# Fitting a nanobody to a DeoR family regulator

An isoleucine near the end of the target's chain meets all three binding loops (CDRs) of the starting nanobody. The target is a DeoR family transcriptional regulator from Parabacteroides, possibly just one domain of it. Every structure and binding effect described here is computed rather than measured.

Target sequence: MSESMTETKLTERQMKMLNLIKELPTITAKKMSETLSVSQRTVERDLSTLKNKGVLMREGKDNDGLWQILITMG

Starting nanobody: QVQLQESGGGLVQAGGSLRLSCAVSGSFANINSMGWYRQAPGKQREFVASIQRTGTLYYRDSVKGRFTISRDNAKNTVYLQMNSLKPEDTAVYYCNAIYLDRLHPFNLYRYWGQGTQVTVSS

The two are predicted to dock like this:
């Protein structure tokens, strides 16, 4: 592994998505996109980014999984 | 500066147990989340388990019931107890810590240890 520390700045939209997930862990990308008035593709890219940065994980199969937030918010 | 030091890896037969430790030098009380990731040769690093500042625990489905993450605040150390090990658990295990910027919660810092090899023979 090549790095011992990384810094990440979450966007305001990504923080809003985390709050939506905290309130309803079964929320779909479609529902988040409707709530945030952005494309579903944008939401899916943000979810992938949050997962890659260690903030979010999804357990189970794509259609049956739940989002788990790996950091304490608030 | 924060440093994470893993220990406890090794070679074990399938069905066996190992206990990994991650000692933190630096600010332990301010850690927002700590966890373990693993990486097998030729594969992407994957989440294994985490413990949040609040004590909330998360596990990858494939390790639930076999692995336990815990924290000892007196020793500034996080543990991963691995039971019923399988050959597919073979990987380098990395300790990870996440801190949030108190003034700008949109900013987070993620630290990694150097890794410890776990090898499970069949």
């Amino acid at each position: 592994m090549s790095e011992s520390m990384t810094e990440t700045k979450l966007t305001e939209r990504q923080m809003k998505m985390l709050n939506l997930i905290k309130e309803l862990p079964t929320i779909t990308a479609k529902k988040m996109s409707e709530t945030l008035s952005v494309s579903q593709r944008t939401v899916e890219r943000d979810l992938s980014t949050l997962k890659n940065k260690g903030v979010l994980m999804r357990e189970g199969k794509d259609n049956d999984g739940l989002w788990q937030i790996l950091i304490t918010m608030g | 500066q924060v440093q994470l030091q893993e220990s406890g890896g090794g070679l074990v037969q399938a069905g066996g147990s190992l206990r990994l430790s991650c000692a933190v030098s630096g600010s332990f009380a301010n850690i927002n989340s700590m966890g373990w990731y693993r990486q097998a040769p030729g594969k992407q690093r994957e989440f294994v388990a985490s413990i949040q500042r609040t004590g909330t625990l998360y596990y990858r489905d494939s390790v639930k019931g076999r692995f336990t993450i815990s924290r000892d605040n007196a020793k500034n150390t996080v543990y991963l107890q691995m039971n019923s090990l399988k050959p597919e658990d073979t990987a380098v295990y990395y300790c990870n810590a996440i801190y949030l910027d108190r003034l700008h919660p949109f900013n987070l810092y993620r630290y990694w240890g150097q890794g410890t090899q776990v090898t499970v023979s069949s």

Numbering is sequential along each chain, without an antibody scheme. That isoleucine is the target's Ile71, flanked by Leu70 and Thr72. Nearby, the binder's CDR3 and adjoining framework pair like a β-strand with the backbone of the target's Ser4, Thr6, Thr8 and Leu10. Each candidate mutates the working design, the best nanobody so far, and is compared with it.

## Candidate 1

Q: The binder's Arg110, in CDR3, pairs with the target's Thr6, rests against Lys53 and hydrogen-bonds to the Asn52 and Lys53 backbone. Is p.Arg110Leu a predicted gain or loss?

A: Seemingly neither, so the working design stays. Leucine keeps the pairing and Lys53 contact, loses the bonds to Asn52 and Lys53, and reaches the target's Thr8. The added packing may offset the loss.

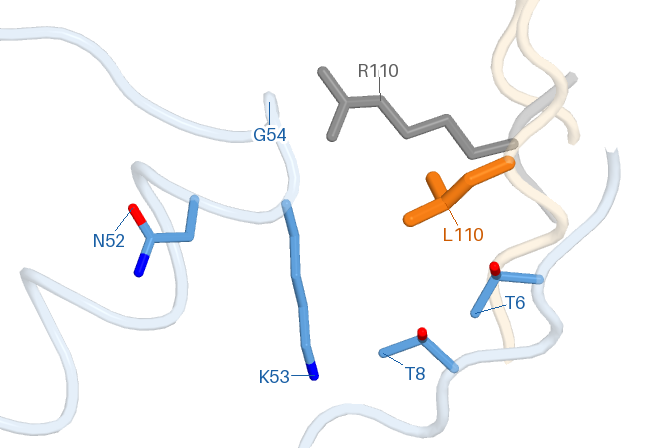
p.Arg110Leu near the target's Thr6, Thr8, Asn52 and Lys53, with the old side chain gray, the new one orange and target residues blue. Only one of the repeated predictions is pictured each time, with dashes for its possible hydrogen bonds; a bond that most other predictions lack is treated as absent in the text.

## Candidate 2

Q: In CDR2, Gln52 lies against the target's Leu70 and Ile71 and hydrogen-bonds to Thr72 and the Ile69 backbone. In CDR3, Phe106 pairs with the target's Leu10 and touches Met15. Can p.Gln52Asn/p.Phe106Tyr be regarded as beneficial?

A: Yes, binding is predicted to improve, and both mutations enter the working design. The shorter Asn52 only grazes the target, while the binder's Tyr58 takes up bonding to the Ile69 backbone. Tyr106 keeps its contacts and adds packing against Leu10. A snugger fit may explain the gain, but neither mutation can be credited alone.

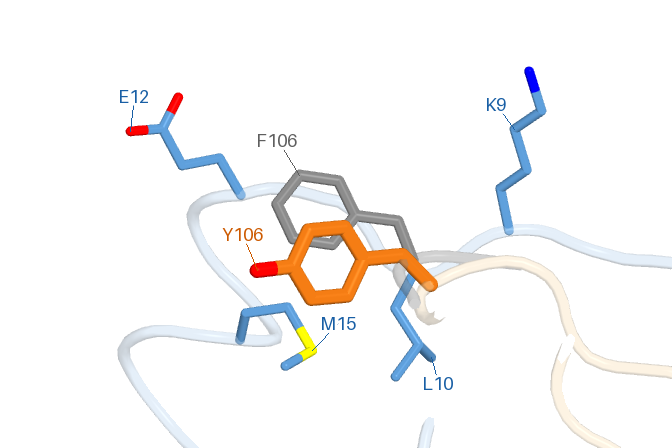
p.Phe106Tyr beside the target's Leu10, Glu12 and Met15.

## Candidate 3

Q: Ser33, in CDR1, hydrogen-bonds to the target's Leu70 backbone. Leu108, in CDR3, pairs with the target's Thr8 and nestles against Thr8 and Lys53. Does p.Ser33Arg/p.Leu108Ala tend to improve or spoil modelled binding?

A: It tends to spoil it badly, and is dropped. No reliable binding arrangement emerges. Arginine may crowd a tight spot, alanine may leave a hollow, or both.

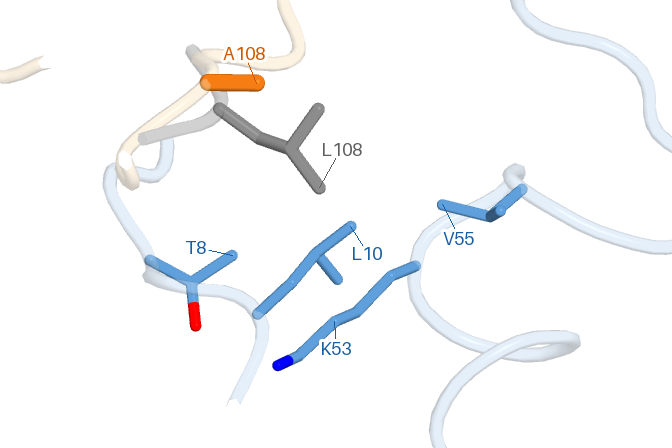
p.Leu108Ala laid onto the earlier design's pose, near the target's Thr8, Leu10, Lys53 and Val55.

## Candidate 4

Q: The binder's Arg110 now pairs with the target's Thr6, touches Lys53 and bonds to the Asn52 backbone. What is the expected outcome of p.Arg110Leu in this setting?

A: Binding is likely impaired, so arginine stays. Leucine retains the Thr6 pairing and Lys53 contact but cannot make the side-chain hydrogen bond. This time it gains no Thr8 packing, which may leave the loss uncompensated.

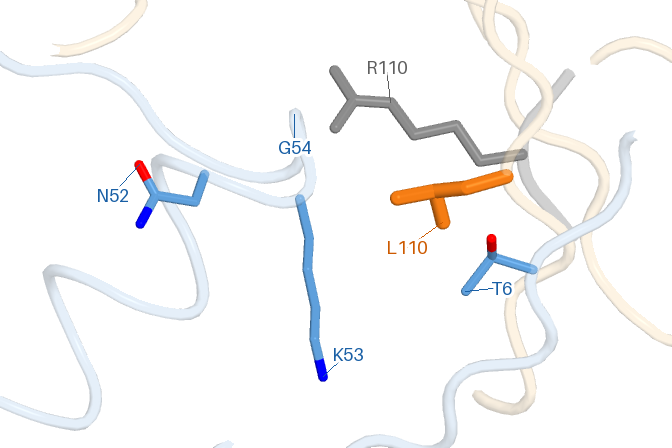
p.Arg110Leu beside the target's Thr6, Asn52 and Lys53.

## Candidate 5

Q: Asn32, in CDR1, sits against the target's Ile71 and Thr72 and bonds to the Thr72 backbone. Would you call p.Asn32Tyr a gain or a loss?

A: A large predicted loss, and it is discarded. The nanobody cannot be placed with confidence, perhaps because the ring is too bulky for this close approach.

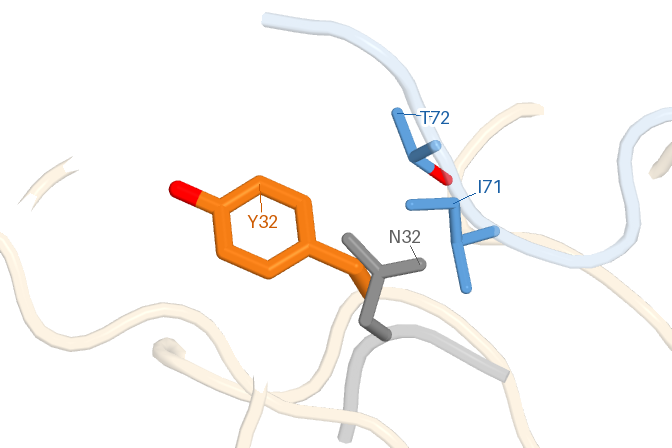
p.Asn32Tyr near the target's Ile71 and Thr72.

## Candidate 6

Q: Thr54, in CDR2, just brushes the target's Thr72. The binder's Tyr106 pairs with the target's Leu10 and covers Leu10 and Met15. Is p.Thr54His/p.Tyr106Arg beneficial?

A: No, it is predicted to be inconsequential, and neither mutation is kept. The binder's His54 and Arg53 settle against Thr72, while Arg106 preserves the tyrosine's contacts. Arginine's long hydrocarbon stem may stand in for the ring, although opposing effects of the two mutations could also cancel.

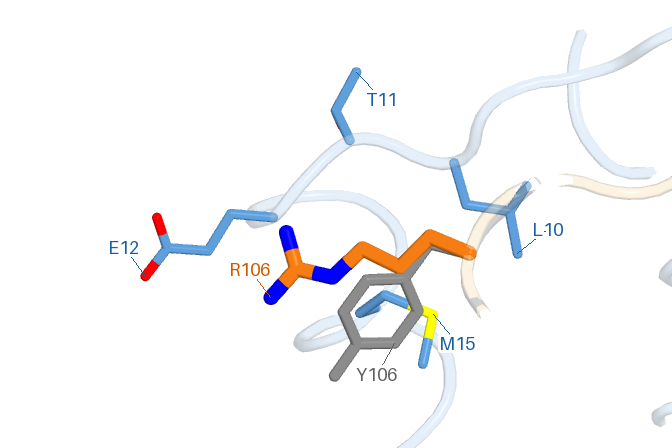
p.Tyr106Arg beside the target's Leu10, Glu12 and Met15.

## Candidate 7

Q: Tyr58, in CDR2, lies across the target's Gln68 and Leu70 and bonds to the Ile69 backbone. The binder's Leu108 pairs with the target's Thr8 and contacts Thr8 and Lys53. Does p.Tyr58Arg/p.Leu108Phe improve or spoil binding?

A: It tends to spoil it in the prediction, so both are dropped. Arg58 keeps the packing but bonds to Gln68 instead of Ile69. Phe108 trades Lys53 for the target's Leu10 and Val55. The binder gains bonds to Thr72, but its Ile98 leaves the target's Gly54 and its Asp101 nears the like-charged Glu7. Repulsion or shifted packing could be responsible, through either mutation.

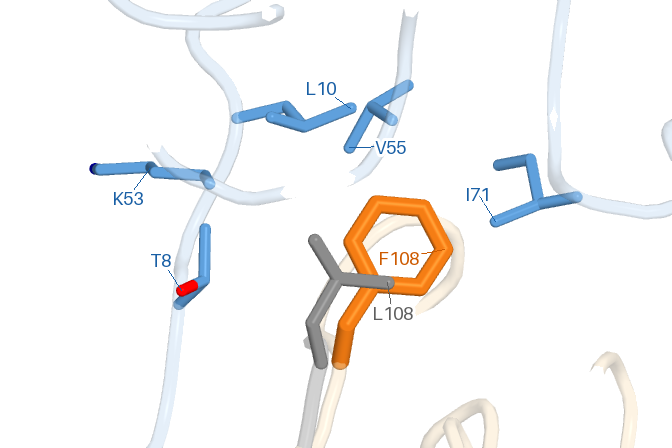
p.Leu108Phe among the target's Thr8, Leu10, Lys53, Val55 and Ile71.

## Candidate 8

Q: The binder's Asn52 makes only glancing contact with the target's Leu70 and Thr72. What outcome is expected from p.Asn52Tyr?

A: Binding is likely to be severely impaired, and asparagine stays. The model finds no convincing complex. Light contact evidently need not mean there is room for a ring.

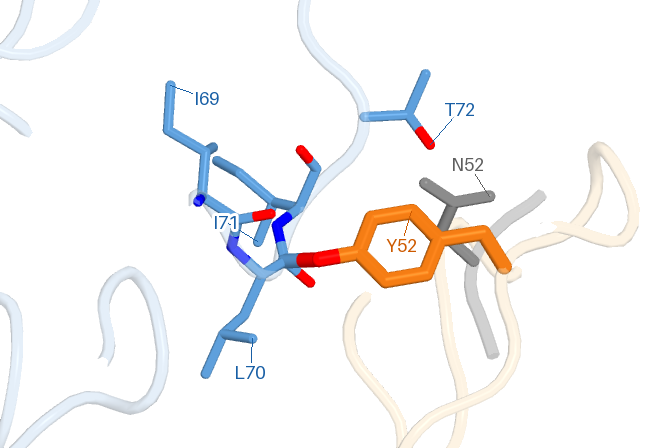
p.Asn52Tyr near the target's Ile69, Leu70, Ile71 and Thr72.

## Candidate 9

Q: The binder's Asn32 still touches the target's Ile71 and Thr72 and bonds to the Thr72 backbone. Is p.Asn32Asp a gain or a loss?

A: A predicted gain, which joins the working design. Asp32 keeps only the Ile71 contact, but CDR3 adjusts: Arg102 bonds to the Thr72 backbone and Leu100 meets the target's Leu10 and Met15, while Leu108 loses its packing against Thr8. Aspartate, unlike tyrosine, preserves asparagine's size, and its charge may help position Arg102. The benefit appears indirect.

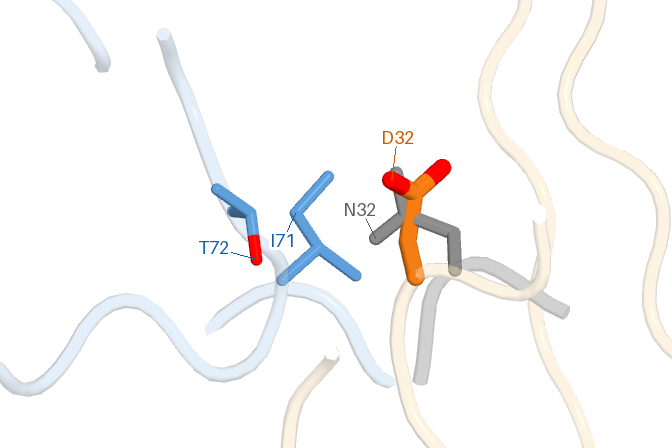
p.Asn32Asp beside the target's Ile71 and Thr72.

## Candidate 10

Q: Arg53, in CDR2, leans on the target's Thr72. Can p.Arg53Tyr be regarded as beneficial?

A: No, it is predicted to be highly detrimental and is rejected. No dependable pose results. The old contact hardly explains so large an effect, though a rigid ring may fit less easily than a flexible chain.

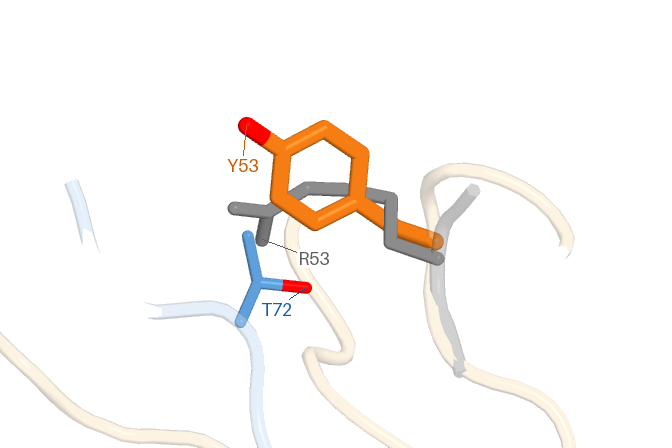
p.Arg53Tyr near the target's Thr72.

## Candidate 11

Q: The binder's Arg110 pairs with the target's Thr6, touches Lys53 and again bonds to the backbone of both Asn52 and Lys53. With Asp32 in place, does p.Arg110Leu improve or spoil binding?

A: It is predicted to spoil it greatly, so arginine remains. Leucine keeps the pairing and Lys53 packing but loses the other bonds. The binder's Leu108 gains packing with the target's Thr8 and Leu10, while Leu100 and Arg102 lose their recently acquired contacts. Arg110 may steady this CDR3 arrangement, which would explain why a once neutral mutation now costs so much.

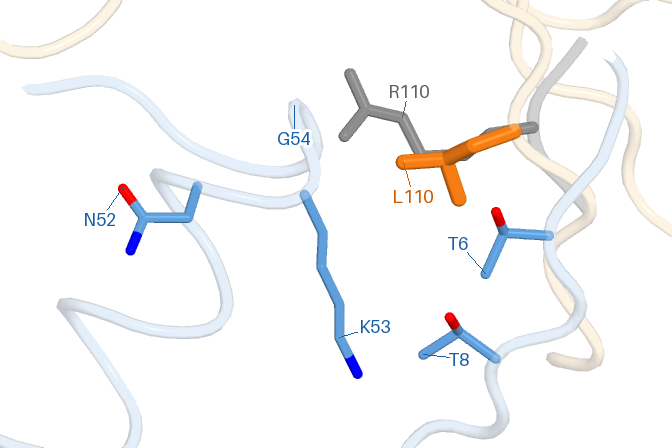
p.Arg110Leu near the target's Thr6, Thr8, Asn52 and Lys53.

## Candidate 12

Q: Arg102, in CDR3, hydrogen-bonds to the target's Thr72 backbone. What is the expected outcome of p.Arg102His?

A: Binding is likely much impaired, and the mutation is dropped. Histidine scarcely reaches Thr72. The binder's Leu100 also leaves the target's Leu10 and Met15, and its Pro105 leaves Lys9. Arginine's reach seems to tether the loop.

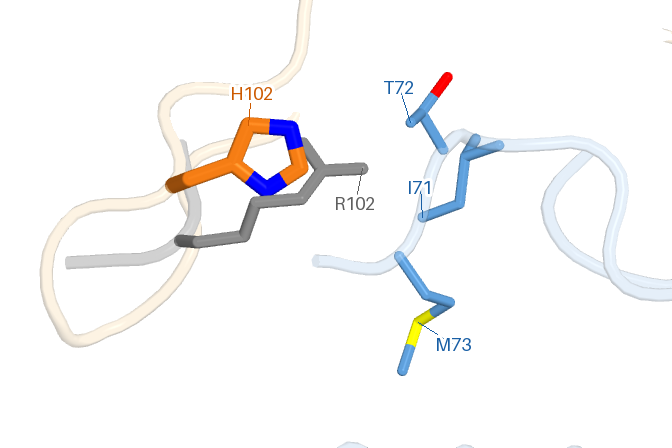
p.Arg102His near the target's Ile71, Thr72 and Met73.

## Candidate 13

Q: The binder's Leu108 pairs with the target's Thr8 and now tucks against Lys53 and Val55. Is p.Leu108Asn a gain or a loss?

A: A heavy predicted loss, with no trustworthy placement, so leucine stays. Asparagine is similar in size but polar, suggesting that this spot needs a hydrophobic side chain. The alanine and phenylalanine results are compatible with a preference for leucine, though each came with another mutation.

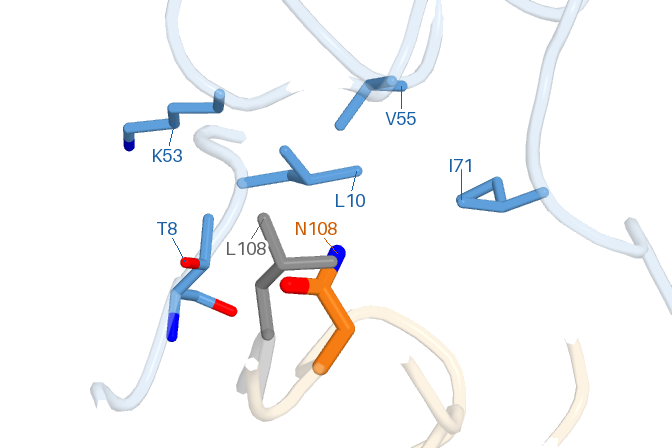
p.Leu108Asn among the target's Thr8, Leu10, Lys53, Val55 and Ile71.

## Candidate 14

Q: The binder's Ser33 bonds to the target's Leu70 backbone and presses against Ile71. Is p.Ser33Ala beneficial?

A: Yes, it is predicted to help and is carried forward. Ala33 only skims those residues, so contacts do not explain the gain. Removing a hydroxyl may ease the cost of burying it beside hydrophobic side chains.

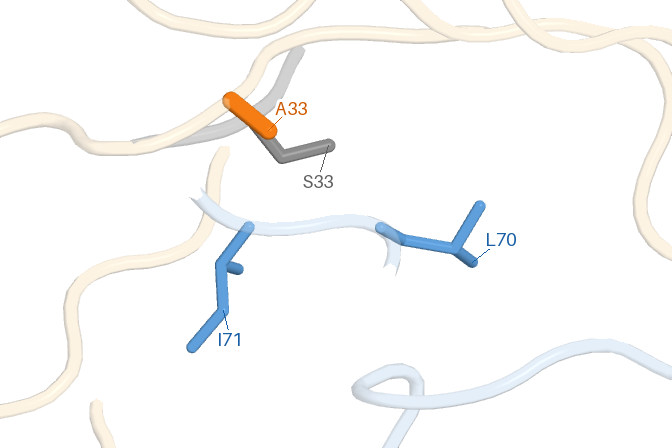
p.Ser33Ala beside the target's Leu70 and Ile71.

## Candidate 15

Q: Tyr59, in CDR2, has only faint contact with the target's Met57. Does p.Tyr59Arg improve or spoil modelled binding?

A: It seems to do neither, and tyrosine stays. Arginine is equally remote, although the binder's Asn107 loses its bond to the target's Lys9. Position 59 is probably too peripheral to matter much.

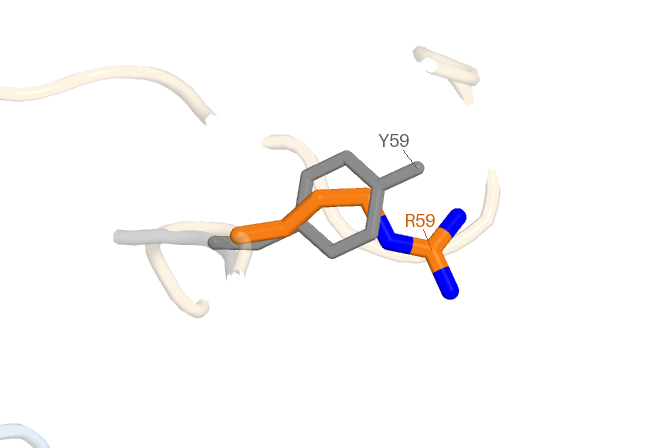
p.Tyr59Arg, with no target residue close enough to be drawn.

## Candidate 16

Q: Asn107, in CDR3, lies against the target's Lys9 and hydrogen-bonds to it. What outcome is expected from p.Asn107Thr?

A: Binding is likely impaired, so asparagine is retained. Threonine still bonds to Lys9 but shifts its packing to the target's Glu7, and the binder's Tyr109 loses its bond to Glu7. The branched side chain may disturb that neighboring interaction.

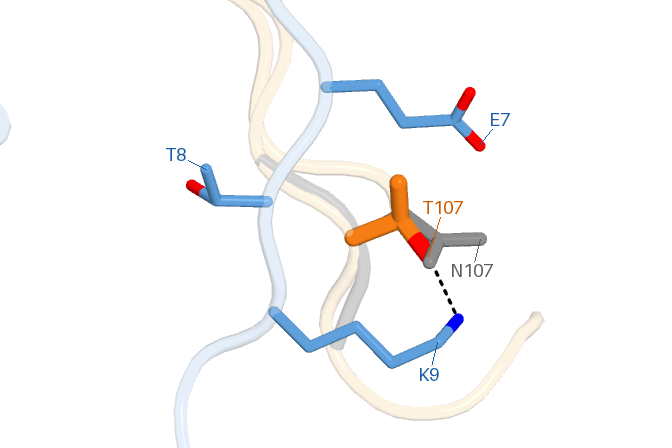
p.Asn107Thr beside the target's Glu7, Thr8 and Lys9.

## The resulting design

The best design is candidate 14, carrying p.Asn32Asp/p.Ser33Ala/p.Gln52Asn/p.Phe106Tyr. It is predicted to bind far better than the start, with moderate confidence in the modelled interface.

Final sequence: QVQLQESGGGLVQAGGSLRLSCAVSGSFANIDAMGWYRQAPGKQREFVASINRTGTLYYRDSVKGRFTISRDNAKNTVYLQMNSLKPEDTAVYYCNAIYLDRLHPYNLYRYWGQGTQVTVSS

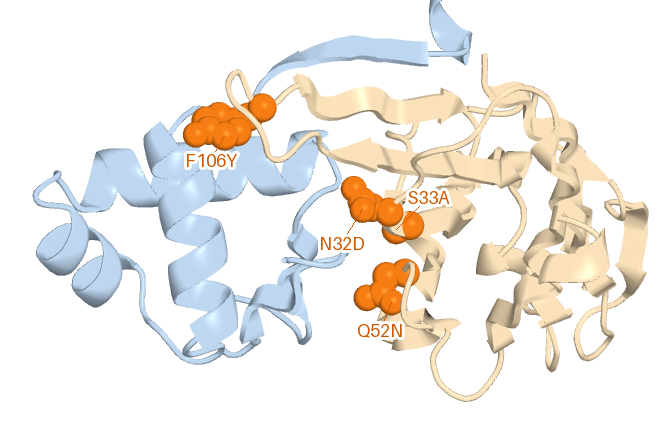
The whole final complex, with the target pale blue, the binder pale orange and side chains that differ from the start as orange spheres.

## What this target wants

The predictions favor a binder whose positions 106, 108, 110 and 112 pair with the target's backbone at Leu10, Thr8, Thr6 and Ser4. Along that stretch, they favor hydrophobic leucine at 108 against the target's Lys53 and Val55, asparagine at 107 beside Lys9, and a large side chain at 106 over Leu10 and Met15, where tyrosine also bonds to Glu12. Long hydrogen-bond donors, the binder's Arg102 and Arg110, appear to secure CDR3 to the target's backbone, with Leu100 adding hydrophobic contact.

Around the target's Leu70 to Thr72, the predictions favor compact binder residues: aspartate at 32, alanine at 33 and possibly asparagine at 52. The binder's Phe47 and Tyr58 cover Leu70 with aromatic rings. They argue against tyrosine at 32, 52 or 53, polar asparagine at 108, threonine at 107, and shortening Arg102 or Arg110 in this design.